# Side-chain swaps in a minibinder against PpaX

The target was the phosphoglycolate phosphatase/pyrophosphatase PpaX from Salisediminibacterium halotolerans.

Target sequence: MKAIIFDFDGTLADTLPMLFVTFRDVFKTYDGVDYTDEEIKQMFGPPETGVIMNNLKSIERKKAVAYFYQRYDDLHDDYLAVDHAVNAMLTRLSEHASLGIMTGKARRSLDISLQRLNMEGIFSTFICGDDIEKPKPDPEGVLKAMEELGASADETIFTGDSDADVTAGLKAGVTTVGAQWLDNLQTTDYSLTPHHISTSLQDFEAYCMTFLRK

Starting binder sequence: MTRKERLRAQMRRLRESGEPALALAYAKNLAASDPTPETLREMRRYARAAGLTEEEIDAAERAVRERARRRR

Computed backbone of the complex, before any changes:
Amino acid sequence: MKAIIFDFDGTLADTLPMLFVTFRDVFKTYDGVDYTDEEIKQMFGPPETGVIMNNLKSIERKKAVAYFYQRYDDLHDDYLAVDHAVNAMLTRLSEHASLGIMTGKARRSLDISLQRLNMEGIFSTFICGDDIEKPKPDPEGVLKAMEELGASADETIFTGDSDADVTAGLKAGVTTVGAQWLDNLQTTDYSLTPHHISTSLQDFEAYCMTFLRK
Amino acid sequence: MTRKERLRAQMRRLRESGEPALALAYAKNLAASDPTPETLREMRRYARAAGLTEEEIDAAERAVRERARRRR
């Protein structure tokens, strides 16, 4: 069974601006602190729930997490619209491979985004930050997604936009593509050389189709 | 609302809004995860709405059944 595994944030959707606003709202509401985007970015590593649990001063952590998800959902249409080109590509690729997600994101924020972006039903497997012990660049998440899809390493593509994504895919032994088709080019130099770098959806789909026909 | 109920609502919305190929992709995944006569007939209806020929629909059902077998 051939498989394509995607990172989500920065690969399938540019969620970072919305995440910054949502976290600022949480910390302002519960701690009375106006963090900058850079200060919030320094808290990243765990899933969104972990960011709150690790950094919130208030003891009302469960309420703050619930507020985070409500705000994330409320803000979604202000920051992101359905990208019909992405969805059309995913639909065409799904004819030739099983599609999966491997992300550092919390499951509930992923579910909100997938539902609002009309993506949820096209993926067979979801490995979220909550499902792993060792985050990227460790290959654990990619290996779990591959196993759930029933694909061998030589039948699998992993794609993501960050250096951690490329490293995780290469360490898992799968064909790894640097995803540079969204406007935010956060990583232009990778620590390890990916098998391919795609700067457009068209290039990525063509690369996948060549791989899938082998 | 269960995940299946949500997916079915999304499938109907996508078909009605002019995205029948995406709705079909959803229906195929749903049938592969839960292969009942109902989900397979549903997948076939979405395939027909997406413009597949009966030969193509039969091939799609065979592929979905094979995916479902591998999950067991």

All structures and binding effects described here were computed rather than measured.

## Mutant 1: L14S/R71L

The L14S/R71L variant was predicted to bind far worse than the starting design, which remained the baseline. In the binder's first helix, L14 had rested against target N118, while R71 in helix 4 had only grazed target S124. The mutant could not be placed reliably. Small, polar serine may have given up useful packing, but its effect could not be separated from that of R71L.

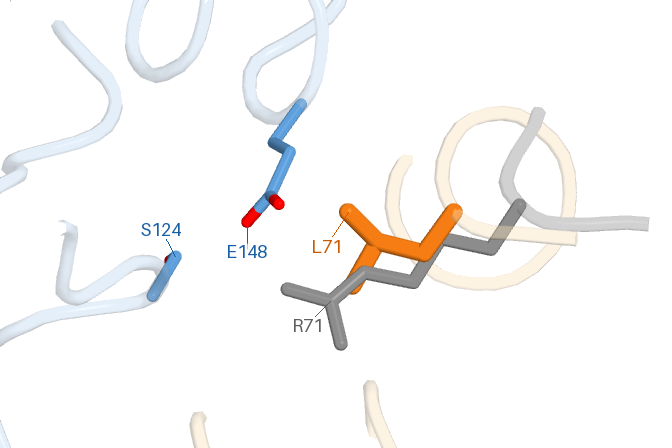
R71L overlaid on the baseline pose, with the old side chain gray, the new one orange, and target S124 and E148 blue. Only one of the repeated predictions is pictured each time, with dashes for its possible hydrogen bonds; the discussion ignores those that don't recur across predictions.

## Mutant 2: R15L/S17G

The model suggested that R15L/S17G left affinity lower than before. Neither helix 1 residue had made a steady target contact, and the mutant's position was uncertain, so contacts did not explain the loss. Glycine may have loosened the helix. Neither swap was kept.

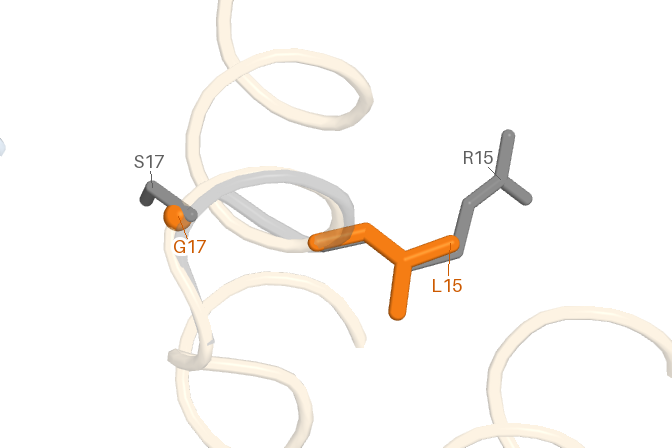
R15L/S17G overlaid on the baseline pose, with no target residue near enough to draw.

## Mutant 3: T53S/A60L

The T53S/A60L change badly hurt predicted binding and was dropped. Binder T53, in a loop, and A60, in helix 4, had no lasting contact with the target, yet no convincing complex emerged. Any cause was presumably indirect, such as the larger leucine crowding the binder's own fold.

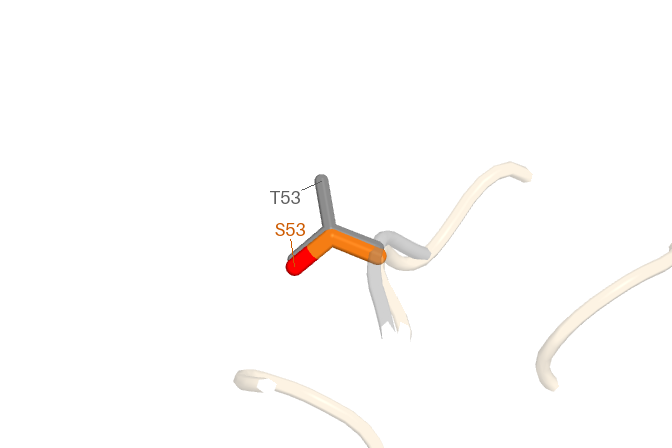
T53S overlaid on the baseline pose, with no target residue in drawing range.

## Mutant 4: L14T/R71H

The L14T/R71H variant bound far worse in the prediction, with no dependable placement, and the baseline stood. As in mutant 1, the swaps replaced the leucine lying against target N118 and the arginine brushing target S124. Threonine is shorter than leucine and less suited to a helix, which offered one explanation, but again the two positions had changed together.

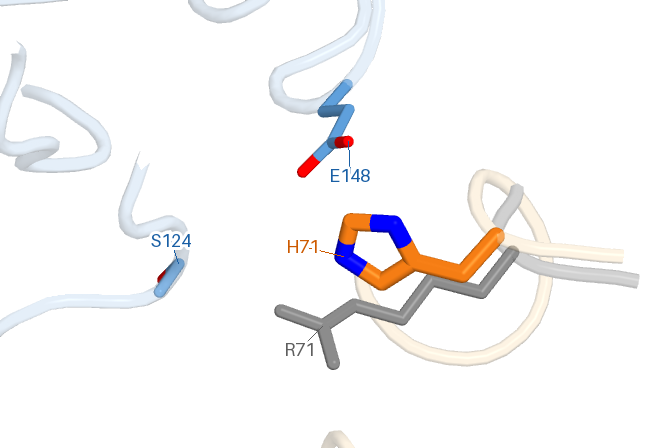
R71H overlaid on the baseline pose, near target S124 and E148.

## Mutant 5: E19P/L22F

The model put affinity far lower after E19P/L22F, and the pair was discarded. Binder loop residue E19 had hydrogen-bonded to target H84, and L22 in helix 2 had leaned on target N87. Proline cannot supply glutamate's side-chain bond, and phenylalanine needs more room than leucine. With the mutant's binding mode unresolved, either remained a possible cause.

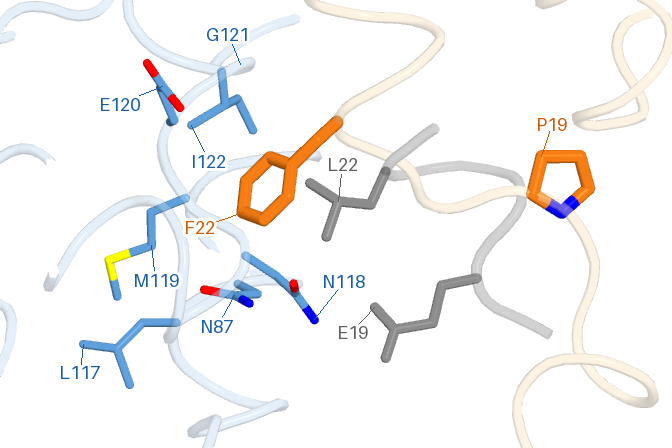
E19P/L22F overlaid on the baseline pose, near target N87 and L117 through I122.

## Mutant 6: N29H/R67F

The N29H/R67F change sharply weakened computed binding and was not adopted. Binder N29 in helix 2 had hydrogen-bonded to the backbone of target G121 and I122. Binder R67 in helix 4 had touched target M1 and hydrogen-bonded to target S124. No trustworthy arrangement replaced these contacts. Backbone bonds demand precise geometry, which a histidine ring may have failed to match, although this pair did not isolate either swap.

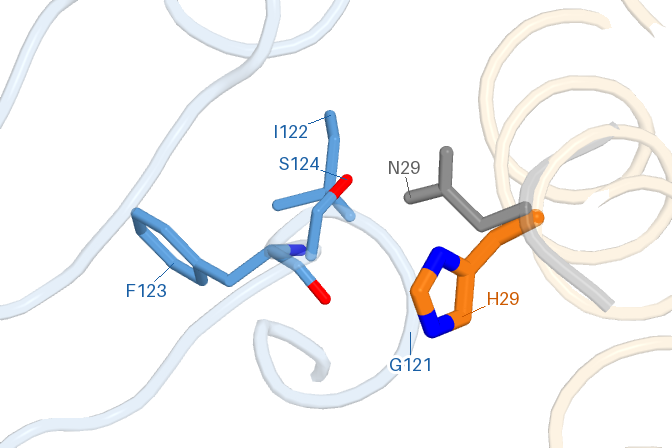
N29H overlaid on the baseline pose, beside target G121, I122, F123 and S124.

## Mutant 7: L22F/P35V

The L22F/P35V variant was expected to bind far worse, so the baseline held. Binder L22 had contacted target N87, whereas loop residue P35 had no regular partner on the target. The new contacts were uncertain. A second loss involving L22F suggested that the ring fitted poorly, though removing proline could also have relaxed the loop.

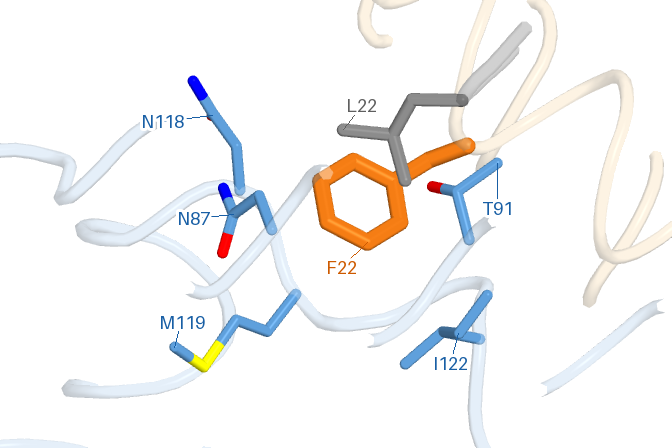
L22F among target N87, T91, N118, M119 and I122.

## Mutant 8: L7N/R67W

The model indicated that L7N/R67W left affinity much lower, without a well-defined complex, and both swaps were set aside. Binder L7 in helix 1 had lain against target E120, and binder R67 had reached target M1 and S124. Asparagine may have weakened the nonpolar packing, or tryptophan may have been too bulky for its site.

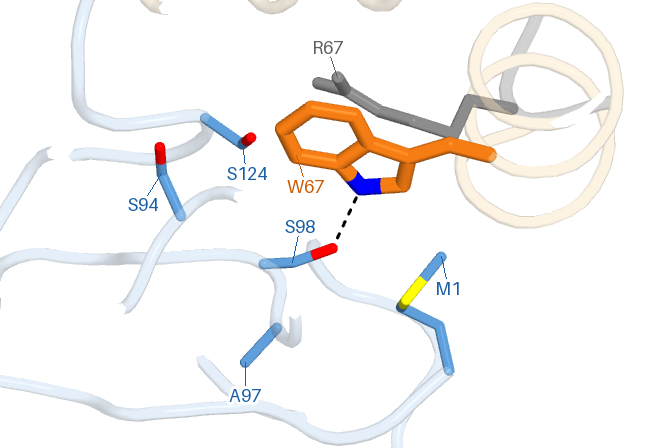
R67W near target M1, S94, A97, S98 and S124.

## Mutant 9: A25L/R67F

The A25L/R67F change helped predicted binding, and this mutant became the baseline. In helix 2, binder A25 had touched target I122, and the longer leucine also reached target T91 and S94. At binder position 67, phenylalanine traded arginine's contact with target M1 and hydrogen bond to S124 for packing against target S98 and S124. Binder L22 also gained contact with target I122.

Broader packing plausibly drove the gain, though neither swap could claim it alone. Because R67F was tolerated here, N29H became the likelier cause of the loss in mutant 6.

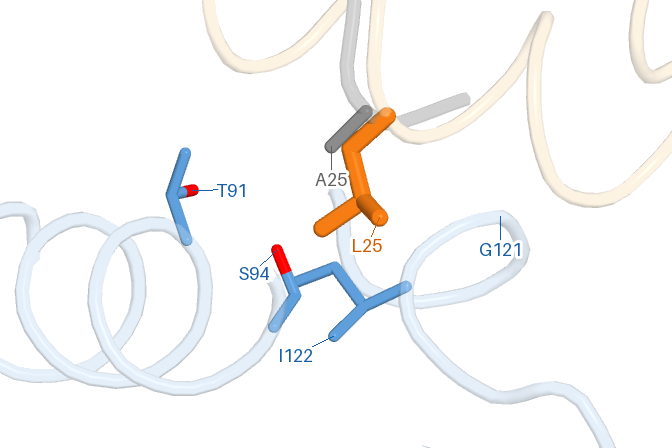
A25L beside target T91, S94, G121 and I122.

## Mutant 10: L25A/K28R

The L25A/K28R variant was predicted to bind better still and became the baseline, with F67 retained. Restoring alanine shrank the reach of binder position 25 back to target I122. Further along helix 2, K28 had formed a salt bridge with target E95. Arginine preserved it, packed against E95 and hydrogen-bonded to target S94, as its broad guanidinium group can serve neighbouring partners at once.

Elsewhere, binder E19 regained its bond to target H84, binder N29 shifted a backbone bond from target I122 to F123, and binder F67 lost its packing against target S124. Arginine was an appealing explanation for the gain, but the smaller alanine might also have let the helix settle differently.

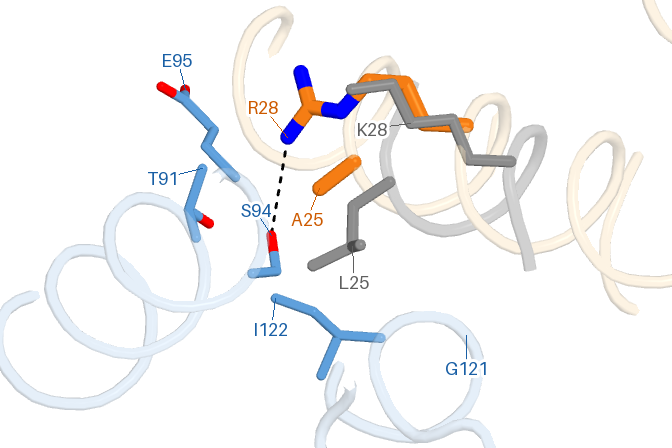
L25A/K28R beside target T91, S94, E95, G121 and I122.

## Mutant 11: R6L/E19N

The model suggested that R6L/E19N left affinity far below that of the new baseline, which was retained. Binder R6 in helix 1 had formed a salt bridge with target E120, and binder E19 had bonded to target H84. The mutant found no clear seat. Leucine could not pair with the carboxylate, and the shorter, neutral asparagine may have missed the histidine, so both swaps were suspect.

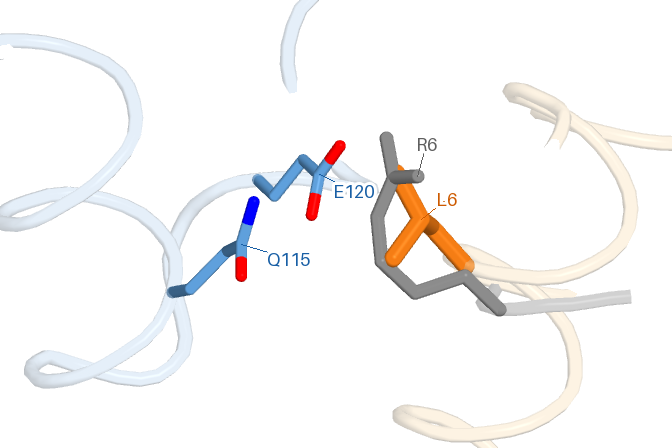
R6L overlaid on the baseline pose, near target Q115 and E120.

## Mutant 12: E19Q/R71E

The E19Q/R71E change severely hurt modelled binding and was rejected. In the baseline, binder E19 and R71 had hydrogen-bonded to target H84 and S124, respectively. The mutant's contacts could not be read reliably. One swap removed a charge and the other reversed one, hinting that polarity alone was insufficient at one or both sites.

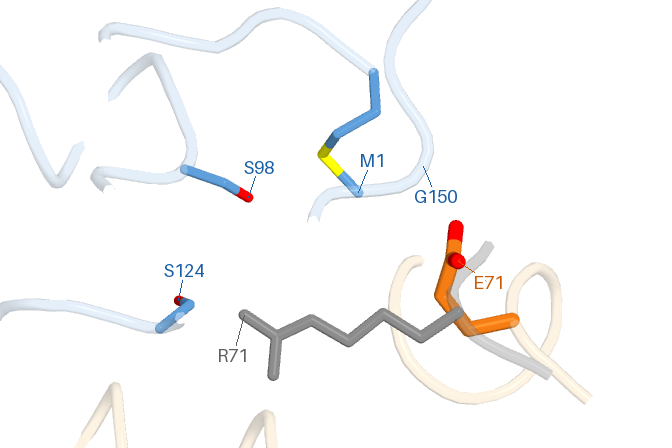
R71E overlaid on the baseline pose, near target M1, S98, S124 and G150.

## Mutant 13: R6Q/Y26Q

The R6Q/Y26Q variant was computed to bind far worse and was not carried forward. Binder R6 had paired with target E120. Binder Y26 in helix 2 had covered target G121 while hydrogen-bonding to the backbone of N118, M119 and E120.

The mutant adopted a different pose, in which its Q6 skimmed target T193 and its Q26 met target L170 and bonded to the T193 backbone. Glutamine offered neither arginine's charge nor tyrosine's ring and reach, so the original site had probably lost its anchors.

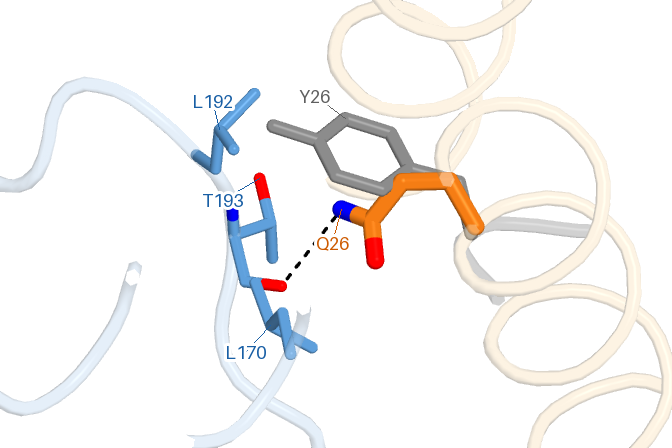
Y26Q near target L170, L192 and T193, with the baseline binder overlaid on the mutant's pose.

## Mutant 14: L22R/S33P

The L22R/S33P change greatly reduced predicted binding, leaving the baseline in place. Both positions lay in binder helix 2, where L22 had lightly touched target N87, T91, N118 and I122, and S33 had made no persistent contact. The mutant's orientation was unsettled. Arginine may have forced a charge into a partly enclosed space, while proline may have distorted the helix.

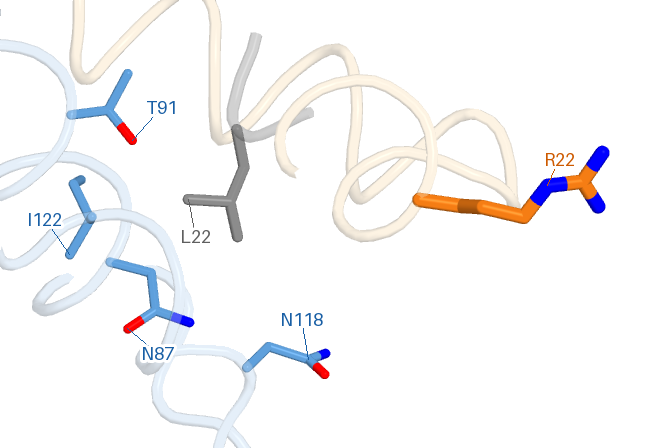
L22R overlaid on the baseline pose, among target N87, T91, N118 and I122.

## Mutant 15: L22R/R28Y

The model placed affinity far lower after L22R/R28Y, with no credible docking, and neither swap was kept. Tyrosine could not reproduce the salt bridge from binder R28 to target E95, and might also have missed target S94. Binder L22 had made only light contact, yet every mutant enlarging it had fared poorly. Limited room was a reasonable inference, although a second swap was always present.

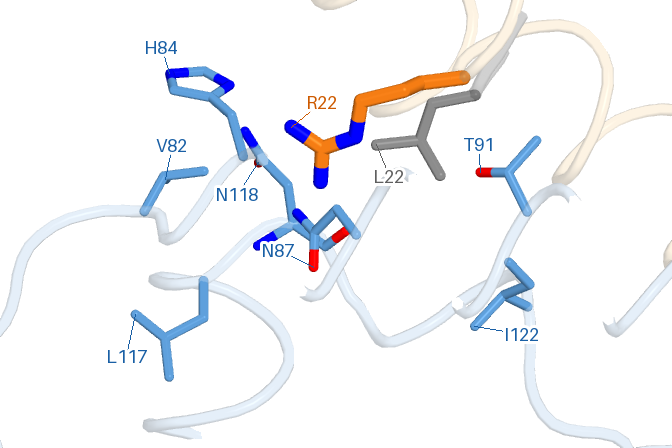
L22R overlaid on the baseline pose, with target residues including H84, N87, T91, N118 and I122.

## The resulting design: K28R/R67F

The best design overall was mutant 10, which differed from the start only by K28R/R67F. It was predicted to bind far better than the starting design, and its interface was modelled with moderate confidence.

Final binder sequence: MTRKERLRAQMRRLRESGEPALALAYARNLAASDPTPETLREMRRYARAAGLTEEEIDAAERAVREFARRRR

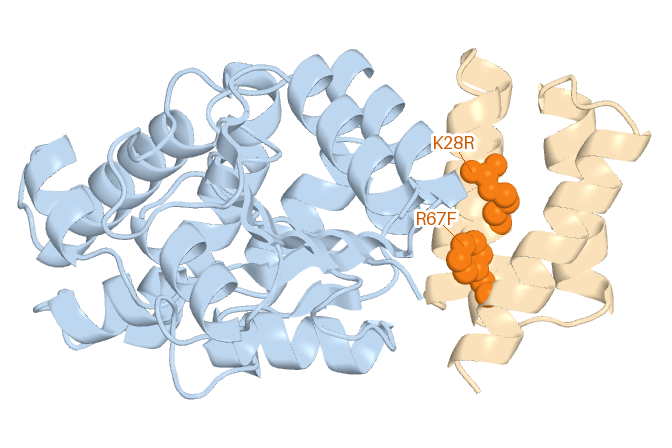
The final complex, with the target pale blue, the binder pale orange and the K28R/R67F side chains as orange spheres.

## What PpaX asked of a binder

The predictions favored a binder built around the target stretch from N118 to S124. From binder helix 1, positively charged R3 and R6, polar Q10 and nonpolar L7 converged on target E120, while L14 supplied packing against target N118. From helix 2, aromatic Y26 and the small amide of N29 hydrogen-bonded to the target backbone.

Around this centre, the favored binder had an arginine at 28 for target S94 and E95, a glutamate at 19 for target H84, and a nonpolar residue at 25 for target I122, where alanine sufficed alongside R28. In helix 4, F67 and R70 lay against target M1, and R71 hydrogen-bonded to target S124.

The predictions disfavored mutants with polar replacements for binder L7 or L14, larger residues at 22, loss of the original charge at 6, 19, 28 or 71, or replacement of Y26 or N29. Swaps without steady target contacts could also be costly, so glycine or proline in the helices warranted caution. Since all swaps came in pairs, each single-position preference remained an inference.